The site on bacterial large ribosomal subunit protein uL24 poses a mixed chemical problem: nonpolar side chains lie among arginines and lysines, so a binder has to cover the former while accommodating the positive charge of the latter. The binder here is a 93-residue helical minibinder. None of these designs has been made or tested, and all structures and binding effects are computed.

Target sequence: MRLRVGDRVKVITGKDVGQVSRISRVIPKMNKVIVEGVNTARRHQRPQSGTMQGGIIDKDMPIDASNVMIVCEECGPTKVGKRFDDRGKHRVCRKCGGDL

Starting design: SPVEEAVFMAFYLVLMDKVDAVPDEADRARADELADELLEHIGEYSELFVKKHGGGEKSDEEMFAILEDVAEETGDKEFAATLKEFMEILANN

Co-folded model of the target and the binder:
Amino acid sequence: MRLRVGDRVKVITGKDVGQVSRISRVIPKMNKVIVEGVNTARRHQRPQSGTMQGGIIDKDMPIDASNVMIVCEECGPTKVGKRFDDRGKHRVCRKCGGDL
Amino acid sequence: SPVEEAVFMAFYLVLMDKVDAVPDEADRARADELADELLEHIGEYSELFVKKHGGGEKSDEEMFAILEDVAEETGDKEFAATLKEFMEILANN
Repeated sequence: MRLRVGDRVKVITGKDVGQVSRISRVIPKMNKVIVEGVNTARRHQRPQSGTMQGGIIDKDMPIDASNVMIVCEECGPTKVGKRFDDRGKHRVCRKCGGDL
Repeated sequence: SPVEEAVFMAFYLVLMDKVDAVPDEADRARADELADELLEHIGEYSELFVKKHGGGEKSDEEMFAILEDVAEETGDKEFAATLKEFMEILANN
């Protein structure tokens, strides 16, 4: 998985297409990401200990990592490249070569 | 597969519901980290989770029993330790 928690991404397909937000979780084994405010589902929170009123809360559901692109500050949505230098391996924008 | 994805989503919902219900902020943050690890293990053993789940609606108790069963069957000590700590946080809250 080339995407990381905190990456700014744009949704490129599906019902939330065009939305830009940050990755909150990655699940590499399933090729899934959770993006803040994307693919939300309503849930009925059950009362706890009999003292708390239940309610409706939104949960951000996983989406395929292929449904998003990382956003380069200079180029917009871009593909992730790799650079090897004296500081090790790091991610770069494949359009401009800038650090991601 | 659609079946592996459906089973994964069921576990995601159960785990996140439990994390969100932890009242203590520090315990909730730790439970959240452990849930990330549990989700990775669920993804790693997705075929076995599908087999153990068997389909249909499951109670929270049944879902955690499946987690324990998979941790035991795989012999994955890291998974077992992660699950134990997660459940201890839930029990203490």

From binder helix 1, F8, M9, Y12 and L13 cover target I27, M30, I34, M61 and P62, while E5, D17 and D20 form salt bridges. Helix 2 sets D32 and D36 against target R25. Each mutant is built on and compared with the incumbent, the best design so far.

The double mutant L13G and D32E is predicted to bind worse than the starting design. Binder L13 rests against target R43 and M61, and D32 pairs with target R25, but the mutant cannot be placed reliably. Glycine removes a nonpolar side chain and tends to loosen helices, while glutamate moves a charge outward. Either could be responsible.

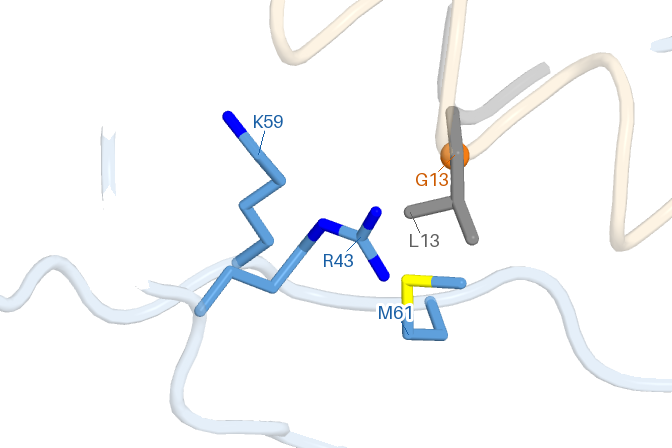
L13G beside target R43, K59 and M61, with the old side chain in gray, the new residue in orange and the target in blue. Here and below, any dashes link polar atoms that lie close in one sampled model; the description keeps to bonds found in a majority of the models.

The F8Y mutant's modelled grip on the target is looser than before. Binder F8 lies against target I27 and M30, and with tyrosine no dependable binding geometry emerges. The added hydroxyl may be too bulky or too polar for this patch.

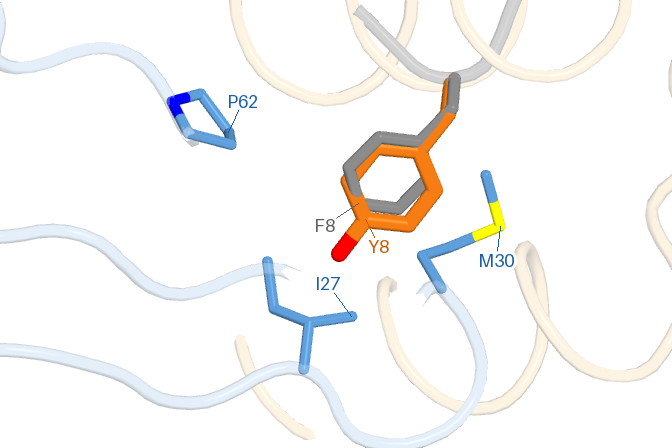
F8Y, laid onto the earlier design's pose, with target I27, M30 and P62.

The M9N mutant should bind more tightly than the incumbent. Methionine at this helix 1 position touches target P62, whereas the shorter, polar asparagine sits against target M61. No new hydrogen bond appears, and the change of partner does not readily explain the gain. M9N is carried forward.

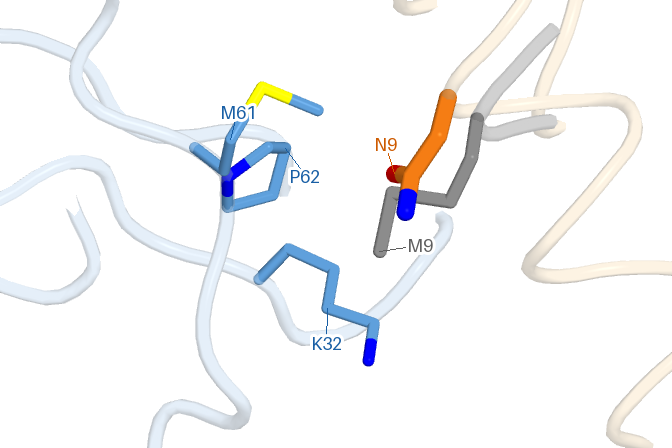
M9N with target K32, M61 and P62.

Against the new incumbent, E5Y is predicted to be far worse. Binder E5 both lies along target K32 and forms a salt bridge with it. Tyrosine keeps the contact but has no charge to offer. The lost pairing is the likely cost, and a new contact between binder A21 and target Q48 does not make up for it.

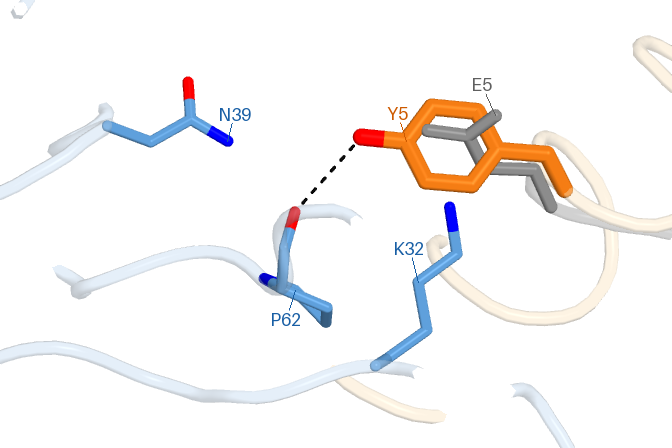
E5Y with target K32, N39 and P62.

With E40T, in helix 2, the computed hold on the target weakens. In the incumbent, E40 lies over target I27 and P28 and hydrogen bonds to the backbone of target K29. Threonine only grazes K29, which suggests that its short, branched side chain cannot reach the backbone.

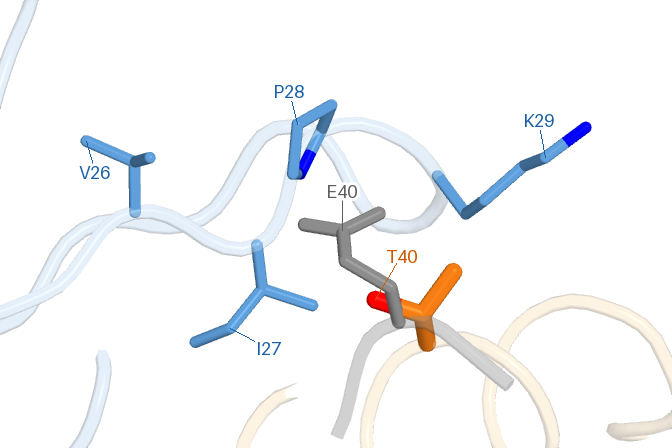
E40T with target V26, I27, P28 and K29.

The L13M mutant is expected to bind about as well as the incumbent. Methionine meets the same target residues as leucine does here, R43, K59 and M61, and binder Y12 and M16 pick up contacts with K59. Either nonpolar side chain seems able to fill this space, and leucine stays.

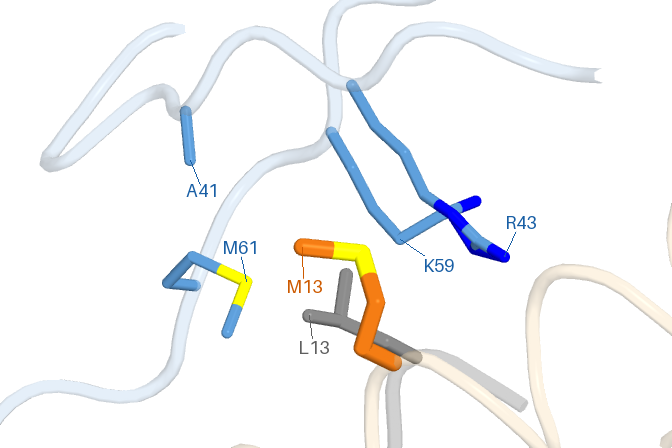
L13M with target A41, R43, K59 and M61.

For D32T, the prediction is far worse than for the incumbent. The helix 2 aspartate forms a salt bridge with target R25, and the mutant has no trustworthy bound pose. Threonine is neutral and less suited to pairing with arginine, so a well-placed carboxylate probably helps to anchor this helix.

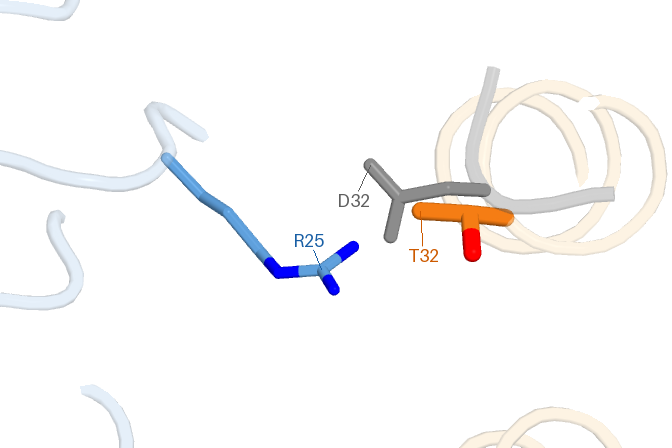
D32T with target R25.

Together, M16I and E40N tighten the predicted grip. In helix 1, M16 rests on target R25, while I16 only brushes R25 and K59. In helix 2, N40 gives up the glutamate's contacts with target I27 and P28 but keeps the hydrogen bond to the K29 backbone and settles against that residue. Binder L39 now covers I27. Keeping the bond that threonine loses may be why asparagine is acceptable, though the gain cannot be assigned to either mutation alone. Both are carried forward.

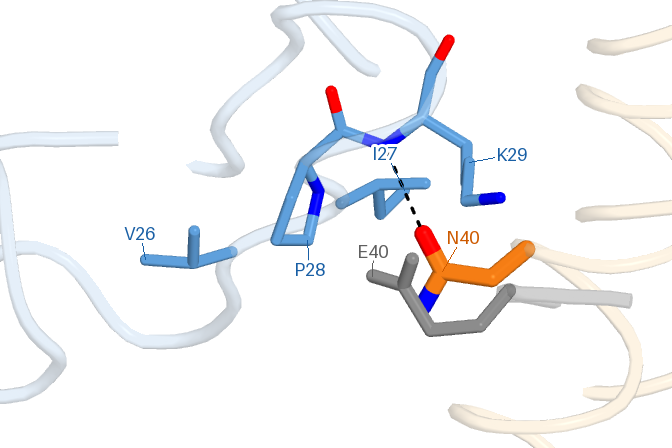
E40N with target V26, I27, P28 and K29.

On this background, F8Y should bind far less tightly than the incumbent. Binder F8 now touches target P62 as well as I27 and M30, and the tyrosine mutant again cannot be positioned with confidence. A loss on both backgrounds supports the inference that this nonpolar patch accommodates a hydroxyl poorly.

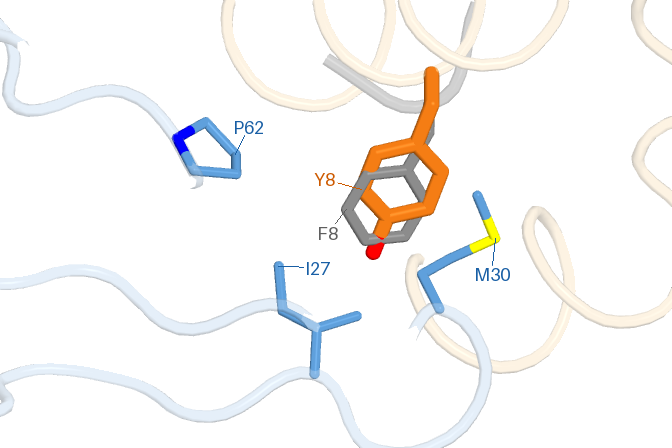
F8Y with target I27, M30 and P62.

Compared with the incumbent, D36L is computed to be worse. Binder D36, one helical turn from D32, lies against target R25 and forms a salt bridge with it. Leucine still touches the arginine but offers its charged end no polar partner, which plausibly accounts for the loss.

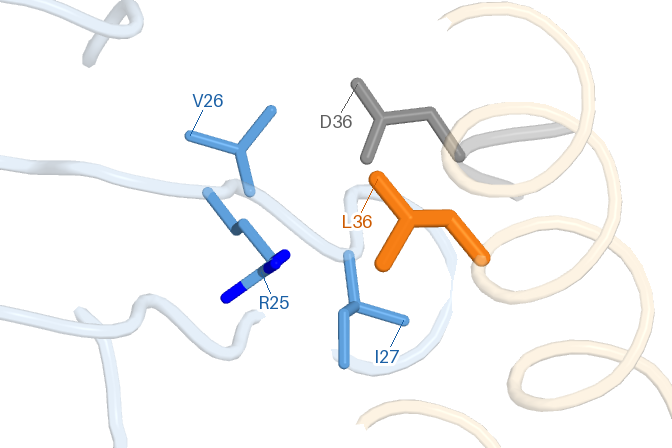
D36L with target R25, V26 and I27.

The mutant combining D36T and K84E has a modelled grip about the same as before. T36 stays against target R25 and replaces the salt bridge with a hydrogen bond. The backbone of binder D32 also bonds to R25, and binder Y12 gains a contact with target D60. Position 84, in helix 4, makes no lasting target contact with either side chain. A neutral polar group may therefore suffice at 36, although K84E makes the binder more negative and could mask a cost. Neither mutation is kept.

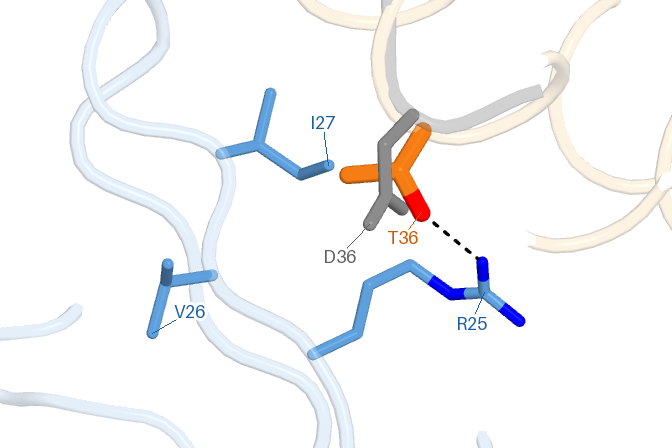
D36T with target R25, V26 and I27.

The E5D mutant is expected to bind more tightly than the incumbent. Aspartate preserves the salt bridge to target K32 but no longer lies along that side chain, and both acids sit near the like charge of target D64. The shorter side chain may give up less freedom on pairing, but the contacts do not settle the reason. E5D is carried forward.

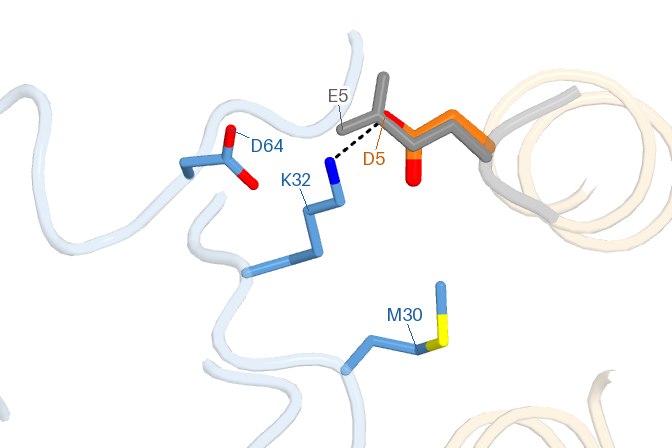
E5D with target M30, K32 and D64.

Set against this incumbent, G43L comes out far worse in the prediction. Binder G43, in helix 2, just skims target K29 and M30, and with leucine there is no reliable model of the complex. The helix probably passes too close to the target here to admit a large side chain.

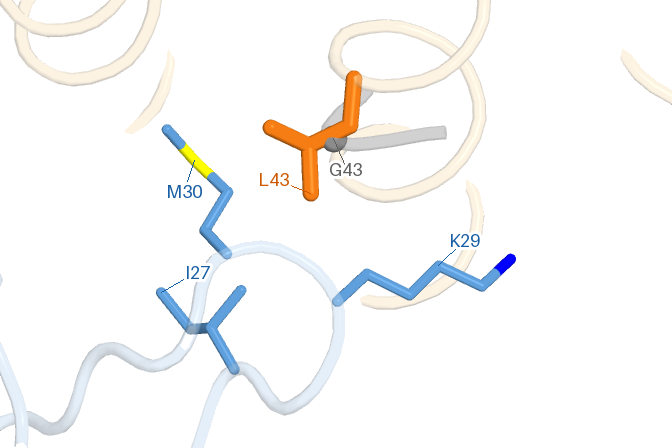
G43L with target I27, K29 and M30.

With Y12W and D17L, both in helix 1, the predicted hold is much looser. Binder Y12 covers target I34, M61 and P62 and hydrogen bonds to the backbone of target D60, whereas tryptophan retains only I34 and M61. D17 forms salt bridges with target R43 and K59, which leucine exchanges for contacts with target Q45, I57 and K59. Binder I16 also comes to rest on K59, but in helix 2, D36 no longer lies against target R25 and N40 loses its bond to target K29. The missing polar interactions are a likely cause, though the two mutations' shares cannot be separated.

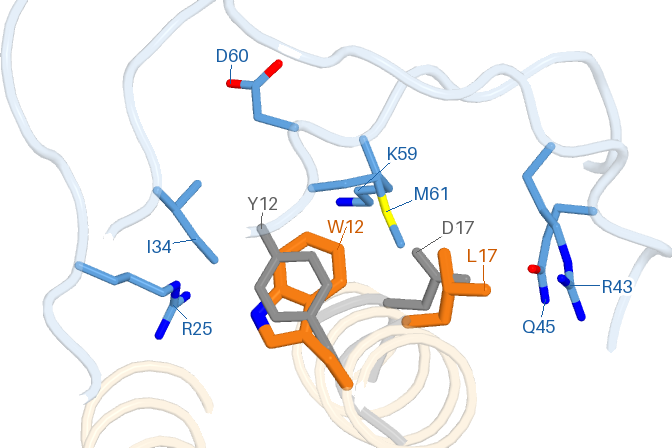
Y12W and D17L with target R25, I34, R43, Q45, K59, D60 and M61.

The mutant carrying F8W and S46Y should bind much less tightly than the incumbent. Tryptophan meets the same target residues as phenylalanine, I27, M30 and P62. In helix 2, tyrosine presses against target M30, which serine hardly reaches. These contacts do not explain the loss. Two enlarged side chains may crowd M30, but neither can be singled out.

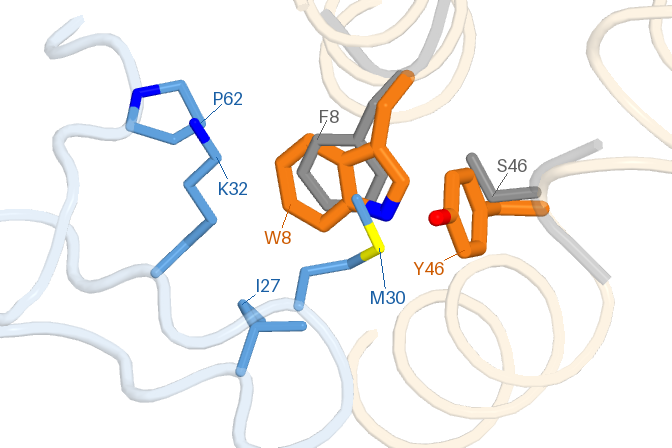
F8W and S46Y with target I27, M30, K32 and P62.

Relative to the incumbent, Y12T is predicted to be far worse. Threonine still touches target M61 and P62 but loses I34 and the hydrogen bond to the D60 backbone. Elsewhere, binder F8 gains a contact with target K32, and binder I16 settles against target R25 while D36 ceases to lie along it. Tyrosine's combination of ring and far-reaching hydroxyl appears to matter, since neither threonine nor tryptophan reproduces its backbone bond.

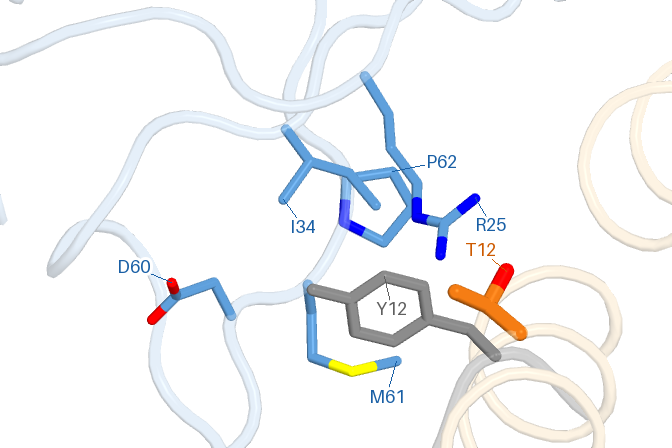
Y12T with target R25, I34, D60, M61 and P62.

R28K leaves the computed grip essentially unchanged. Neither side chain at this helix 2 position stays in contact with the target, and both are positive, so the interface presumably sees little difference. The binder keeps R28.

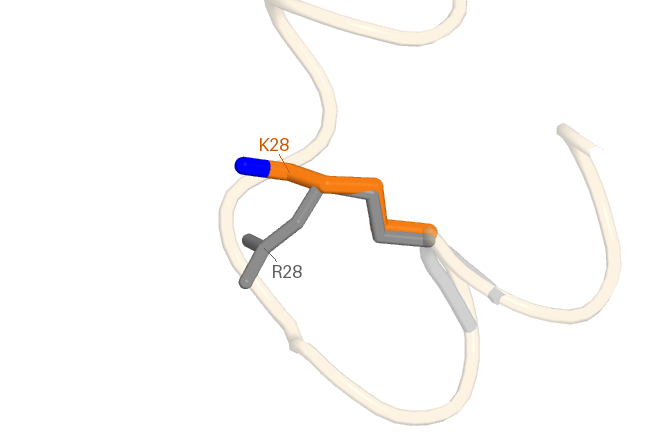
R28K, with no target residue close enough to be drawn.

The D20E mutant should bind about as well as the incumbent. Both acids form a salt bridge from helix 1 to target K59, whose flexible side chain can probably adjust to the extra length. The binder keeps D20.

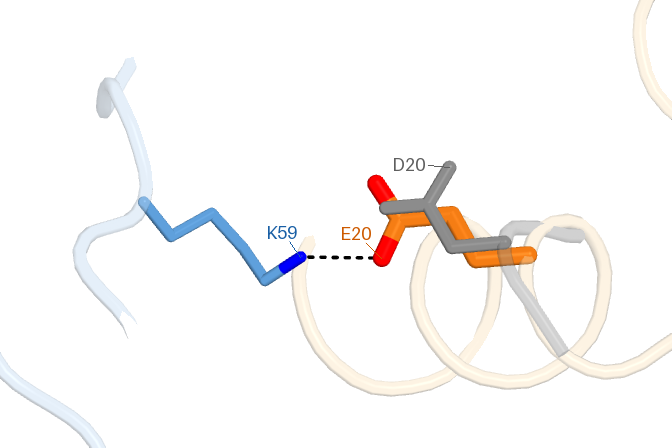
D20E with target K59.

The best design overall carries E5D, M9N, M16I and E40N. It is predicted to bind far better than the starting design, and its interface is modelled with confidence.

Final design: SPVEDAVFNAFYLVLIDKVDAVPDEADRARADELADELLNHIGEYSELFVKKHGGGEKSDEEMFAILEDVAEETGDKEFAATLKEFMEILANN

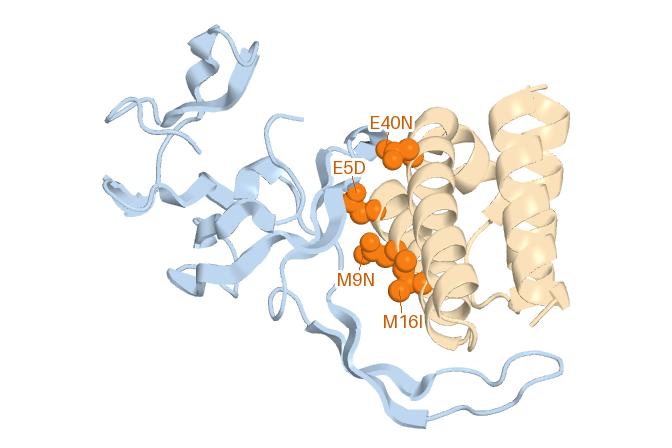
The whole final complex, with the target in pale blue, the binder in pale orange and the side chains that differ from the start as orange spheres.

The predictions favor a closely fitted nonpolar center surrounded by acidic and polar side chains. In the center, that means binder phenylalanine at 8 over target I27, M30 and P62, tyrosine at 12 covering target I34, M61 and P62 while bonding to the D60 backbone, and leucine or methionine at 13. Asparagine is preferred to methionine at 9. Isoleucine at 16 and asparagine at 40 are favored as a pair, with N40 bonding to the backbone of target K29 and binder L39 covering target I27.

Around that center, the predictions favor partners for the target's positive charges: aspartate at binder position 5 for K32, aspartate at 32 and aspartate or possibly threonine at 36 for R25, and either acid at 20 for K59. Binder D17 pairs with target R43 and K59, and binder loop residue E57 with target R46, though no mutant isolates their contributions. The changes to avoid are removing the charge at 5 or 32, making 36 nonpolar, putting threonine at 40, adding a hydroxyl at 8, giving up the tyrosine at 12, and adding bulk near target M30, whether at G43 or at 8 and 46 together.